Designing a minibinder for a Bacillales gamma-glutamyl cyclotransferase

The target was gamma-glutamyl cyclotransferase from Bacillales: MMYFAYGSCMSERDFRCTVPHFEVMGRAVLDDHRLAFTRYSRGRQGGVADIVPSPGDRVEGVLYKIPARYVTELDWREGVPAGVYRREYVDVQCKGQLVSALTYVVVEKQLDEIAPSESYASIILDEGASLLSTHYTERVRRHIEHLRRRER

The starting binder was: MTRRERRMRRLVRRIKRLLRRIKRNVDGGGEEFESLRHQFFYYMRKFRREFPDDFPDVWDEIQDFV

Predicted structure:
Amino acid sequence: MMYFAYGSCMSERDFRCTVPHFEVMGRAVLDDHRLAFTRYSRGRQGGVADIVPSPGDRVEGVLYKIPARYVTELDWREGVPAGVYRREYVDVQCKGQLVSALTYVVVEKQLDEIAPSESYASIILDEGASLLSTHYTERVRRHIEHLRRRER
Amino acid sequence: MTRRERRMRRLVRRIKRLLRRIKRNVDGGGEEFESLRHQFFYYMRKFRREFPDDFPDVWDEIQDFV
Repeated sequence: MMYFAYGSCMSERDFRCTVPHFEVMGRAVLDDHRLAFTRYSRGRQGGVADIVPSPGDRVEGVLYKIPARYVTELDWREGVPAGVYRREYVDVQCKGQLVSALTYVVVEKQLDEIAPSESYASIILDEGASLLSTHYTERVRRHIEHLRRRER
Repeated sequence: MTRRERRMRRLVRRIKRLLRRIKRNVDGGGEEFESLRHQFFYYMRKFRREFPDDFPDVWDEIQDFV
């Protein structure tokens, strides 16, 4: 099972809490989407990561290969049984190949984005971004800073 | 507080304790780690089955643990 992570699951240590056995296929790129923080989470104390259709924009993430038996547990981590995230299949570019991969998207999105907490953003930017391009990571950092200034 | 609410709160505390133990043991792996994971998901399924109306709020509360 191919899985595209673009949020906290890009941290391998964090991901291992849910999926203990996986292969890292590498950095992957999802075309015509943008990273957005579309839902407030009480547990994360801020906005949580989502992807939304956005022609011409790109999302970078990590492509994992996981045993199919863990997909149900990943659903529970993503709150599928609570109606928070839902499964979606996307085509990502990884090492020059187009790969169909499972991902998760927020079901009920807020139009105005909500800044992520510093701790949640650190999981993405400091723990999870090691495979991502510096250009993309700096764009995400600037976007988060913009959201924080807007909320002040 | 009702017996139902006390039972629900005990279950939430158990789930949270299991999640903390999972996080503390993630680097070690092995059978103990797998047992903690299986117990965590068992109690998450049990919670949703027994308290379906409360499950979304509890899930949102524990998301910072996942």

Every structure and every verdict on binding below was computed, not measured.

The first mutant carried R45A and R48H, and its predicted binding was on par with that of the starting design. Both positions lie in the binder's second helix. A45 still touched the target's W76, and H48 still lay against target W76 and P81, although the arginine's hydrogen bond to the P81 backbone was gone. Neither arginine seemed essential. The starting design remained the incumbent, the best design so far.

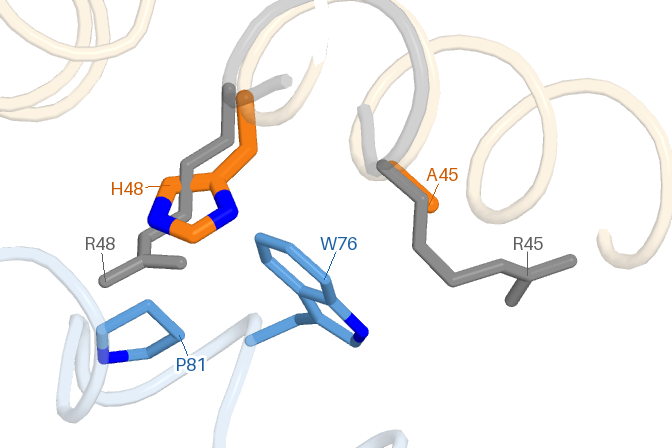
Binder mutations R48H and R45A beside target W76 and P81, with old side chains gray, new ones orange and target residues blue. Throughout, dashed lines are the polar contacts of just the one model drawn; only those that persist from model to model count as bonds in the text.

For W59A, D64P and V66N, the computation gave tighter binding. In the third helix, W59 had covered target R77, E78, G79, A82 and V84, whereas alanine only grazed A82. The binder's tail settled differently: P64 took over the terminal valine's contacts with target R44 and R77, and N66 reached a new site, hydrogen-bonding to target Y6, S8, A49, E78 and Y120. Removing the tryptophan may have made room for this polar anchoring, but the contributions could not be separated. This mutant became the incumbent.

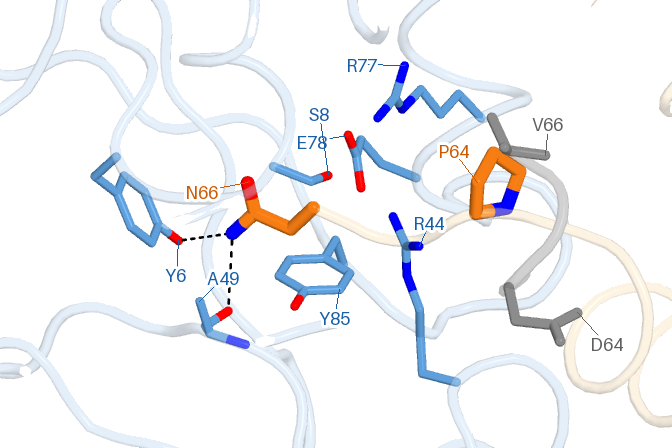
V66N and D64P near target Y6, S8, R44, R77 and E78, with the old binder laid onto the new pose.

When G29M with F65Y was compared with the incumbent, the predicted advantage went to the incumbent by a wide margin. G29, in the loop after the first helix, had made no lasting target contact, while F65 in the tail had nestled among target S41, V48, E78, V84 and Y85. The mutant could not be placed reliably on the target, so contacts could not identify the cause.

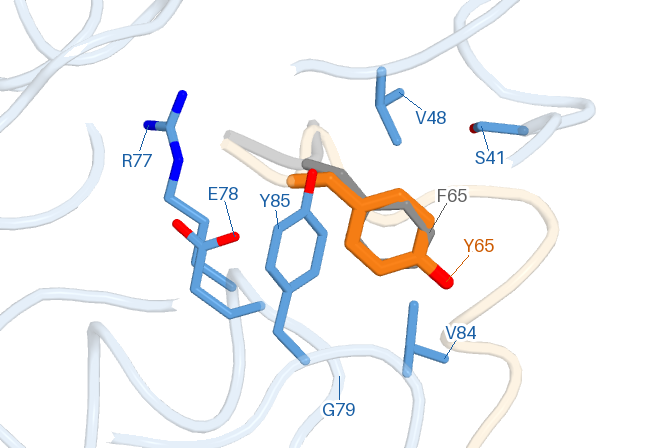
F65Y among target S41, V48, E78, V84 and Y85.

The R37Y and R48H mutant was expected to keep the incumbent's affinity. In the second helix, Y37 gave up the arginine's salt bridge with target E73, kept the hydrogen bond to the target's T18 backbone, and spread its ring over T18, P20, Y70 and E73. H48 again touched target W76 and P81. Broader packing may have offset the lost charge pair. The incumbent stayed.

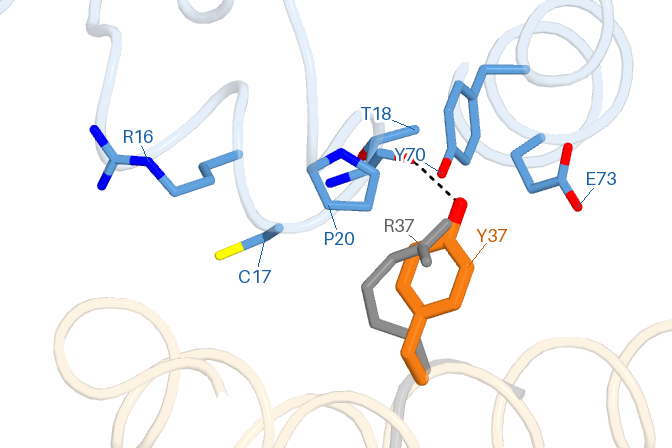
R37Y beside target T18, P20, Y70 and E73.

Modeling suggested that, with R37Y and R45E, the binder lost much of its affinity. Y37 made the same contacts as in the previous mutant, which cast suspicion on R45E. Yet E45 still touched target W76, so contacts alone did not explain the drop. Since alanine had been tolerated here, the trouble may have been a negative charge facing a target helix that carries E73 and E78. Both mutations were dropped.

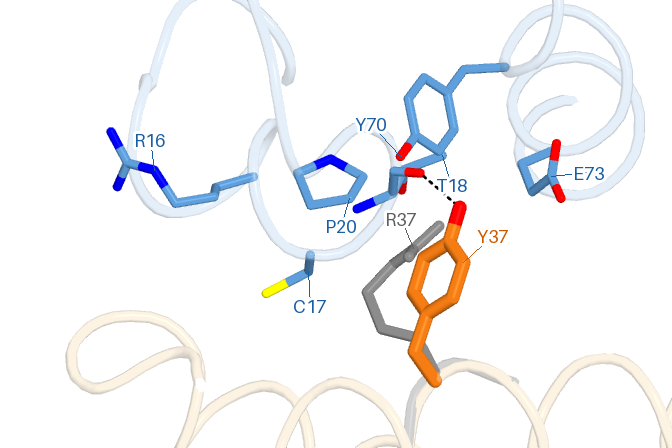
R37Y with target T18, P20, Y70 and E73 around it.

With F41D and R48M in the binder, the complex was predicted to be less stable. F41, in the second helix, had rested on target E73 and W76. Aspartate still reached W76 but put a negative charge next to E73. Meanwhile M48 touched only target P81, and the binder's F55 lost W76 as well. Charge repulsion and thinner cover over the tryptophan were both plausible costs, and the incumbent was kept.

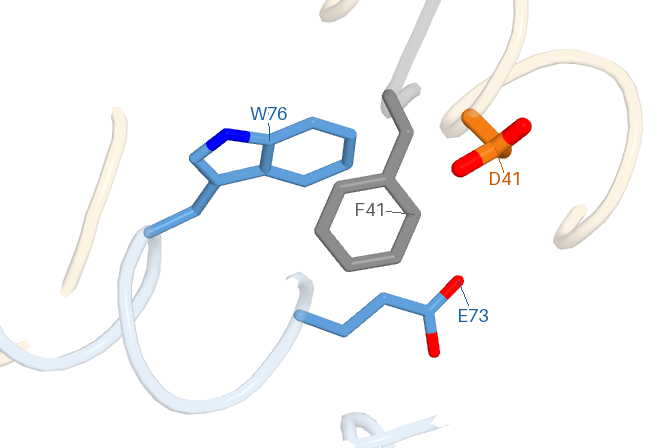
F41D beside target E73 and W76.

Predicted binding after D60F and N66S was far worse than the incumbent's. D60, in the third helix, had formed salt bridges with target R39 and R42. Phenylalanine packed against target R39, S41 and V84 but could not pair with those charges. At the terminus, the shorter serine lost the hydrogen bonds to target Y6 and A49. Two polar anchors had been eroded together, and neither mutation was retained.

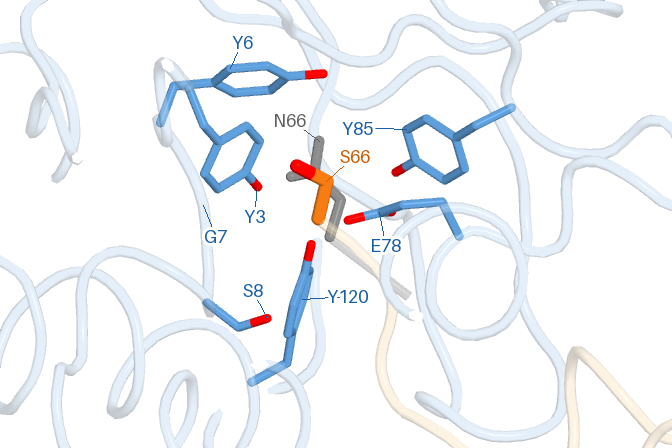
N66S near target Y6, S8, E78, Y85 and Y120.

The computed result for I22K, D27R and D60T was much weaker binding. In the first helix, K22 exchanged packing on target C17 for a hydrogen bond to its backbone and a salt bridge with target E73. R27 lost the aspartate's salt bridge with target R13, and T60 kept only a backbone hydrogen bond to target G43. The new charge pair apparently could not repay the loss of acids facing the target's arginines. The incumbent stood.

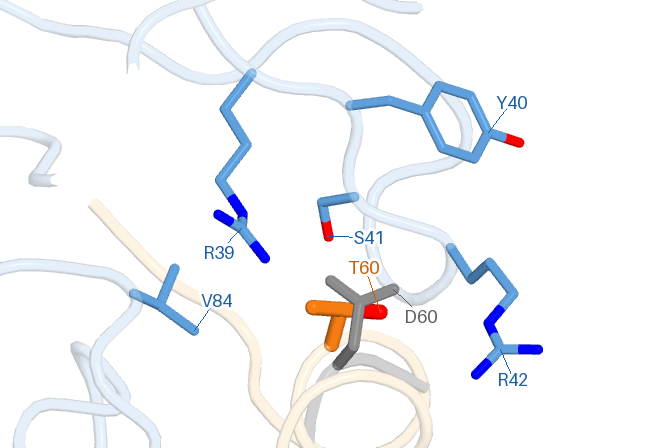
D60T beside target R39, S41 and R42.

F41L with F55I, set against the incumbent, left the incumbent far ahead in predicted binding. F41 had packed on target E73 and W76, and F55, in the third helix, on target W76, P81 and A82. No trustworthy pose emerged for the mutant. Both replacements were hydrophobic, so the size and flatness of the rings may have mattered, though the missing pose left that uncertain.

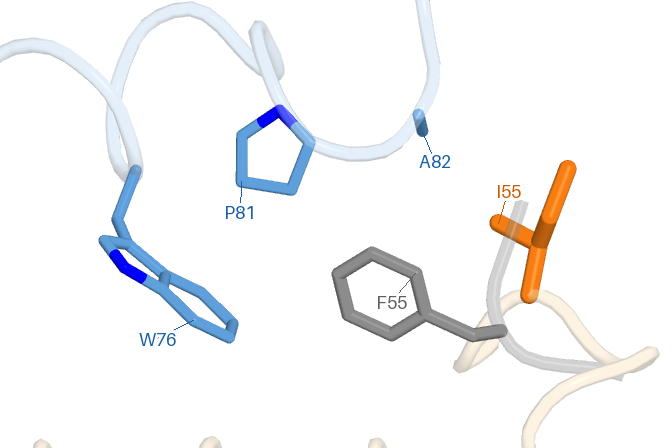
F55I near target W76, P81 and A82, with the mutant laid onto the earlier design's pose.

The Q63L and F65Y mutant was predicted to gain affinity. In the tail, L63 packed on target W76, where glutamine had hydrogen-bonded to the backbone. Y65 occupied the same pocket as phenylalanine, while its backbone now hydrogen-bonded to target S8 and R77 instead of R44. Either mutation could have supplied the gain. Tyrosine evidently could fit here, which suggested that G29M had caused the earlier loss, perhaps by restricting a flexible loop. This mutant became the incumbent.

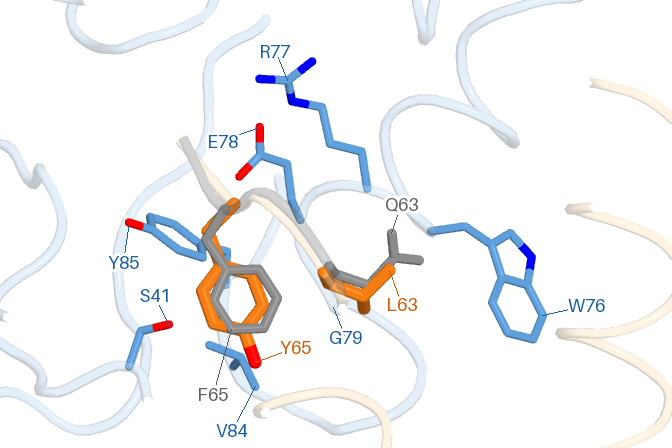
F65Y and Q63L among target S41, W76, R77, E78, V84 and Y85.

Modeling indicated that, upon D60Q and N66Q, the binder lost affinity. Neutral Q60 gave up the salt bridge with target R39 and the hydrogen bond to the R42 backbone. Q66, one methylene longer than asparagine, found target Y3 but lost hydrogen bonds to Y6, Y104 and Y120. Being polar was apparently not enough where charge or reach had to match. The incumbent was kept.

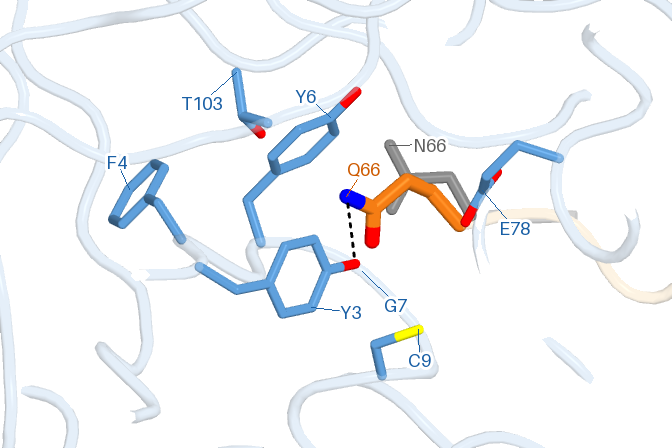
N66Q near target Y3, Y6, G7 and E78.

Given R37E, F41H and D57E, the complex was expected to be far less stable. Reversing the charge at binder position 37 removed the salt bridge with target E73 and the packing on P20 and Y70, leaving only a brush with C17 and T18. H41 kept the contacts with target E73 and W76, and E57, in the third helix, gained a salt bridge with target R42. E37 was the most visible liability, though the more polar ring at 41 may have contributed. None was carried forward.

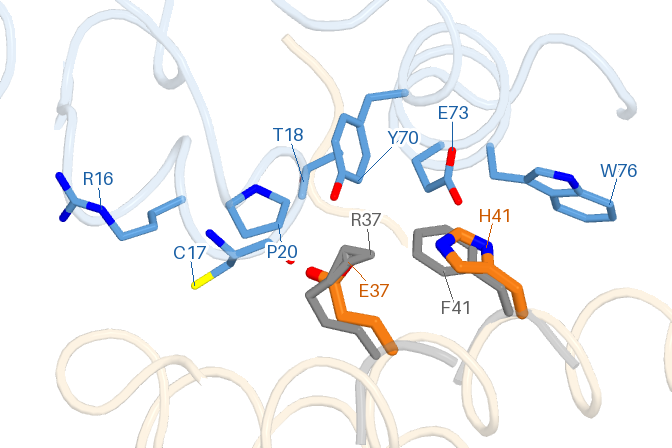
R37E and F41H facing target C17, T18, P20, Y70, E73 and W76.

Binding after F41L, M44Y and P64W was computed to be far worse than the incumbent's. In the second helix, Y44 added a hydrogen bond to the backbone of target W76, and in the tail W64 extended to target C17. However, the binder's L41, R48 and F55 all lost contact with W76. The added bulk seemed a poor exchange for the close fit around that tryptophan, and the mutant was set aside.

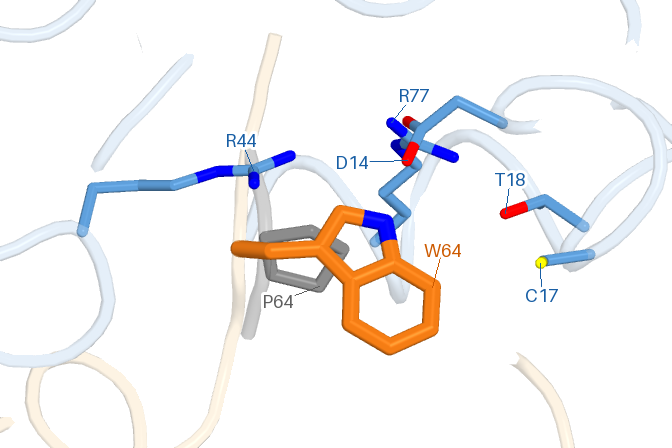
P64W near target C17, R44 and R77.

For R37V and D57W, the computation gave essentially unaltered binding. V37 lost the salt bridge with target E73 but packed on T18 and P20, while W57 lay against target R42 and kept its backbone hydrogen bond. Elsewhere, the binder's E34 reached target H21 and its Y65 lost hydrogen bonding to target R77. Gains and losses appeared to cancel, so the incumbent stayed.

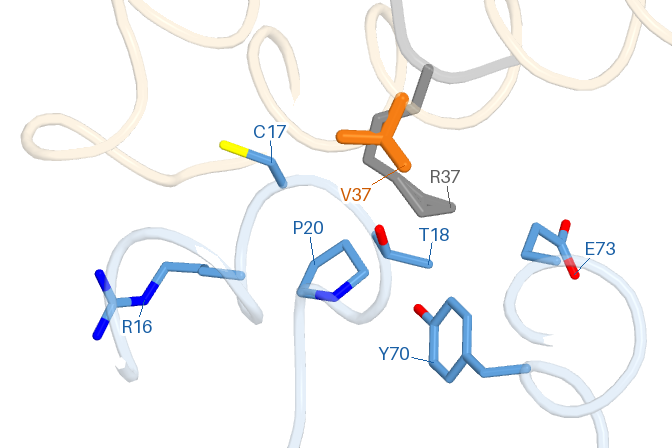
R37V beside target T18, P20, Y70 and E73.

D27E with P64E, compared with the incumbent, ended in a predicted tie. E27 preserved the salt bridge with target R13, suggesting that either acid could serve. E64 kept the backbone hydrogen bond to target R44 and packed on that residue instead of R77. A bond made through the backbone can survive a change of side chain, which may explain the tolerance. Neither mutation was adopted.

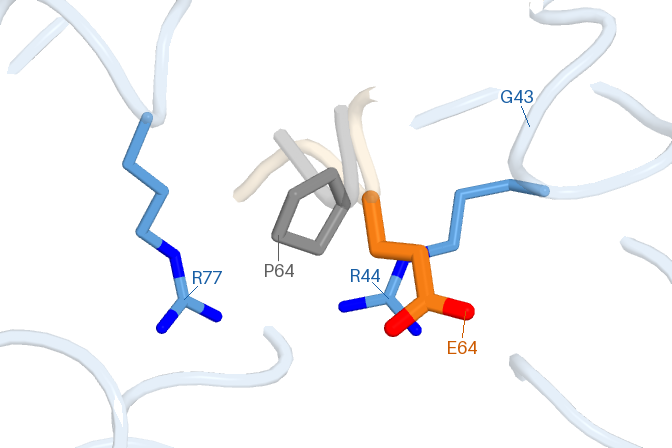
P64E beside target G43, R44 and R77.

The R45P, F55H and A59L mutant was expected to lose affinity. P45 still touched target W76, but proline tends to disturb a helix. H55 kept target P81 and A82 while losing W76, which L59 only skimmed and the binder's L63 no longer reached. Helix strain and looser packing could each have contributed. The incumbent remained.

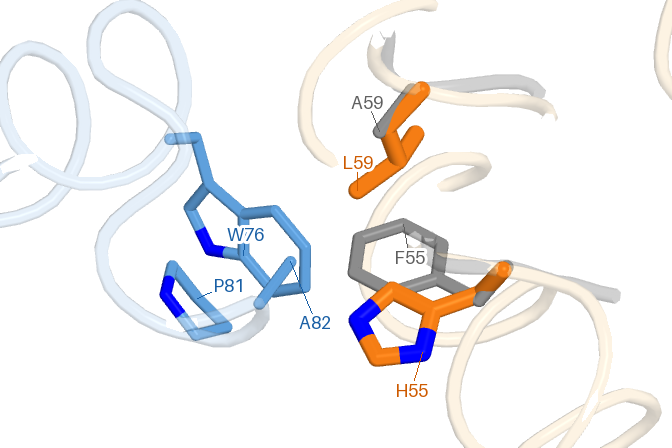
F55H and A59L near target W76, P81 and A82.

Modeling suggested that, with R37Y and D57H, the binder gained affinity. Y37 again covered target T18, P20, Y70 and E73 and hydrogen-bonded to the T18 backbone. H57 kept the backbone hydrogen bond to target R42 and added side-chain hydrogen bonding and packing there. R37Y had brought no gain with other partners, so the benefit may have come from H57 or from the combination. This mutant became the incumbent.

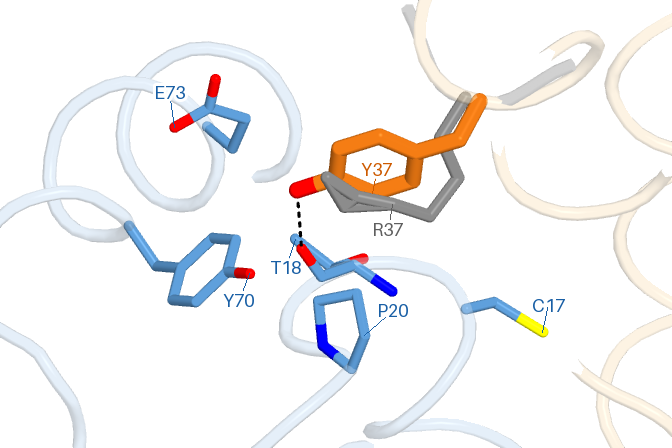
R37Y against target C17, T18, P20, Y70 and E73.

That design was the best overall. It carried R37Y, D57H, W59A, Q63L, D64P, F65Y and V66N, had a confidently modeled interface, and was predicted to bind far better than the starting design: MTRRERRMRRLVRRIKRLLRRIKRNVDGGGEEFESLYHQFFYYMRKFRREFPDDFPHVADEILPYN

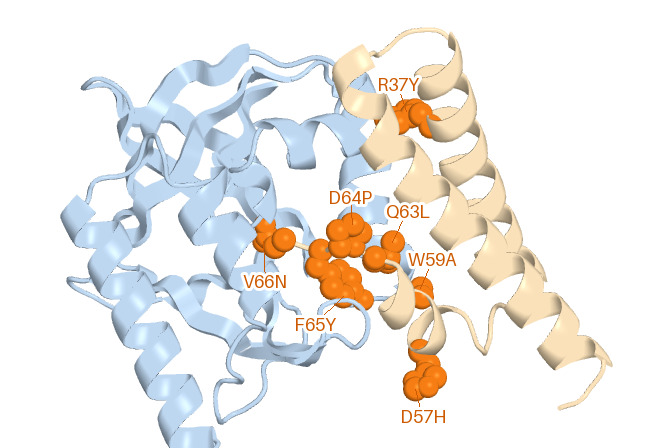
The whole final complex, with the target pale blue, the binder pale orange and side chains that differ from the start shown as orange spheres.

The predictions favored close packing around target W76 and P81, with phenylalanine at binder positions 41 and 55, supported by M44. They also favored acids opposite the target's arginines: aspartate at 60 for R39 and R42, and either acid at 27 for R13. In the tail, they favored an aromatic ring at 65 against target V48, V84 and Y85, and asparagine at 66 to hydrogen-bond around target Y6 and S8, in designs with a small residue at 59. Tyrosine at 37 suited the target's T18, P20 and Y70 patch, paired with histidine at 57 beside target R42, although both positions accepted other side chains.

The changes to avoid, by these predictions, were acids at binder positions 37, 41 and 45, replacing either phenylalanine around target W76, removing the charge at 60, and changing the length of the side chain at 66. Methionine at 29 and proline at 45 were also suspect. Because the mutations always came in groups, each of these preferences remained an inference.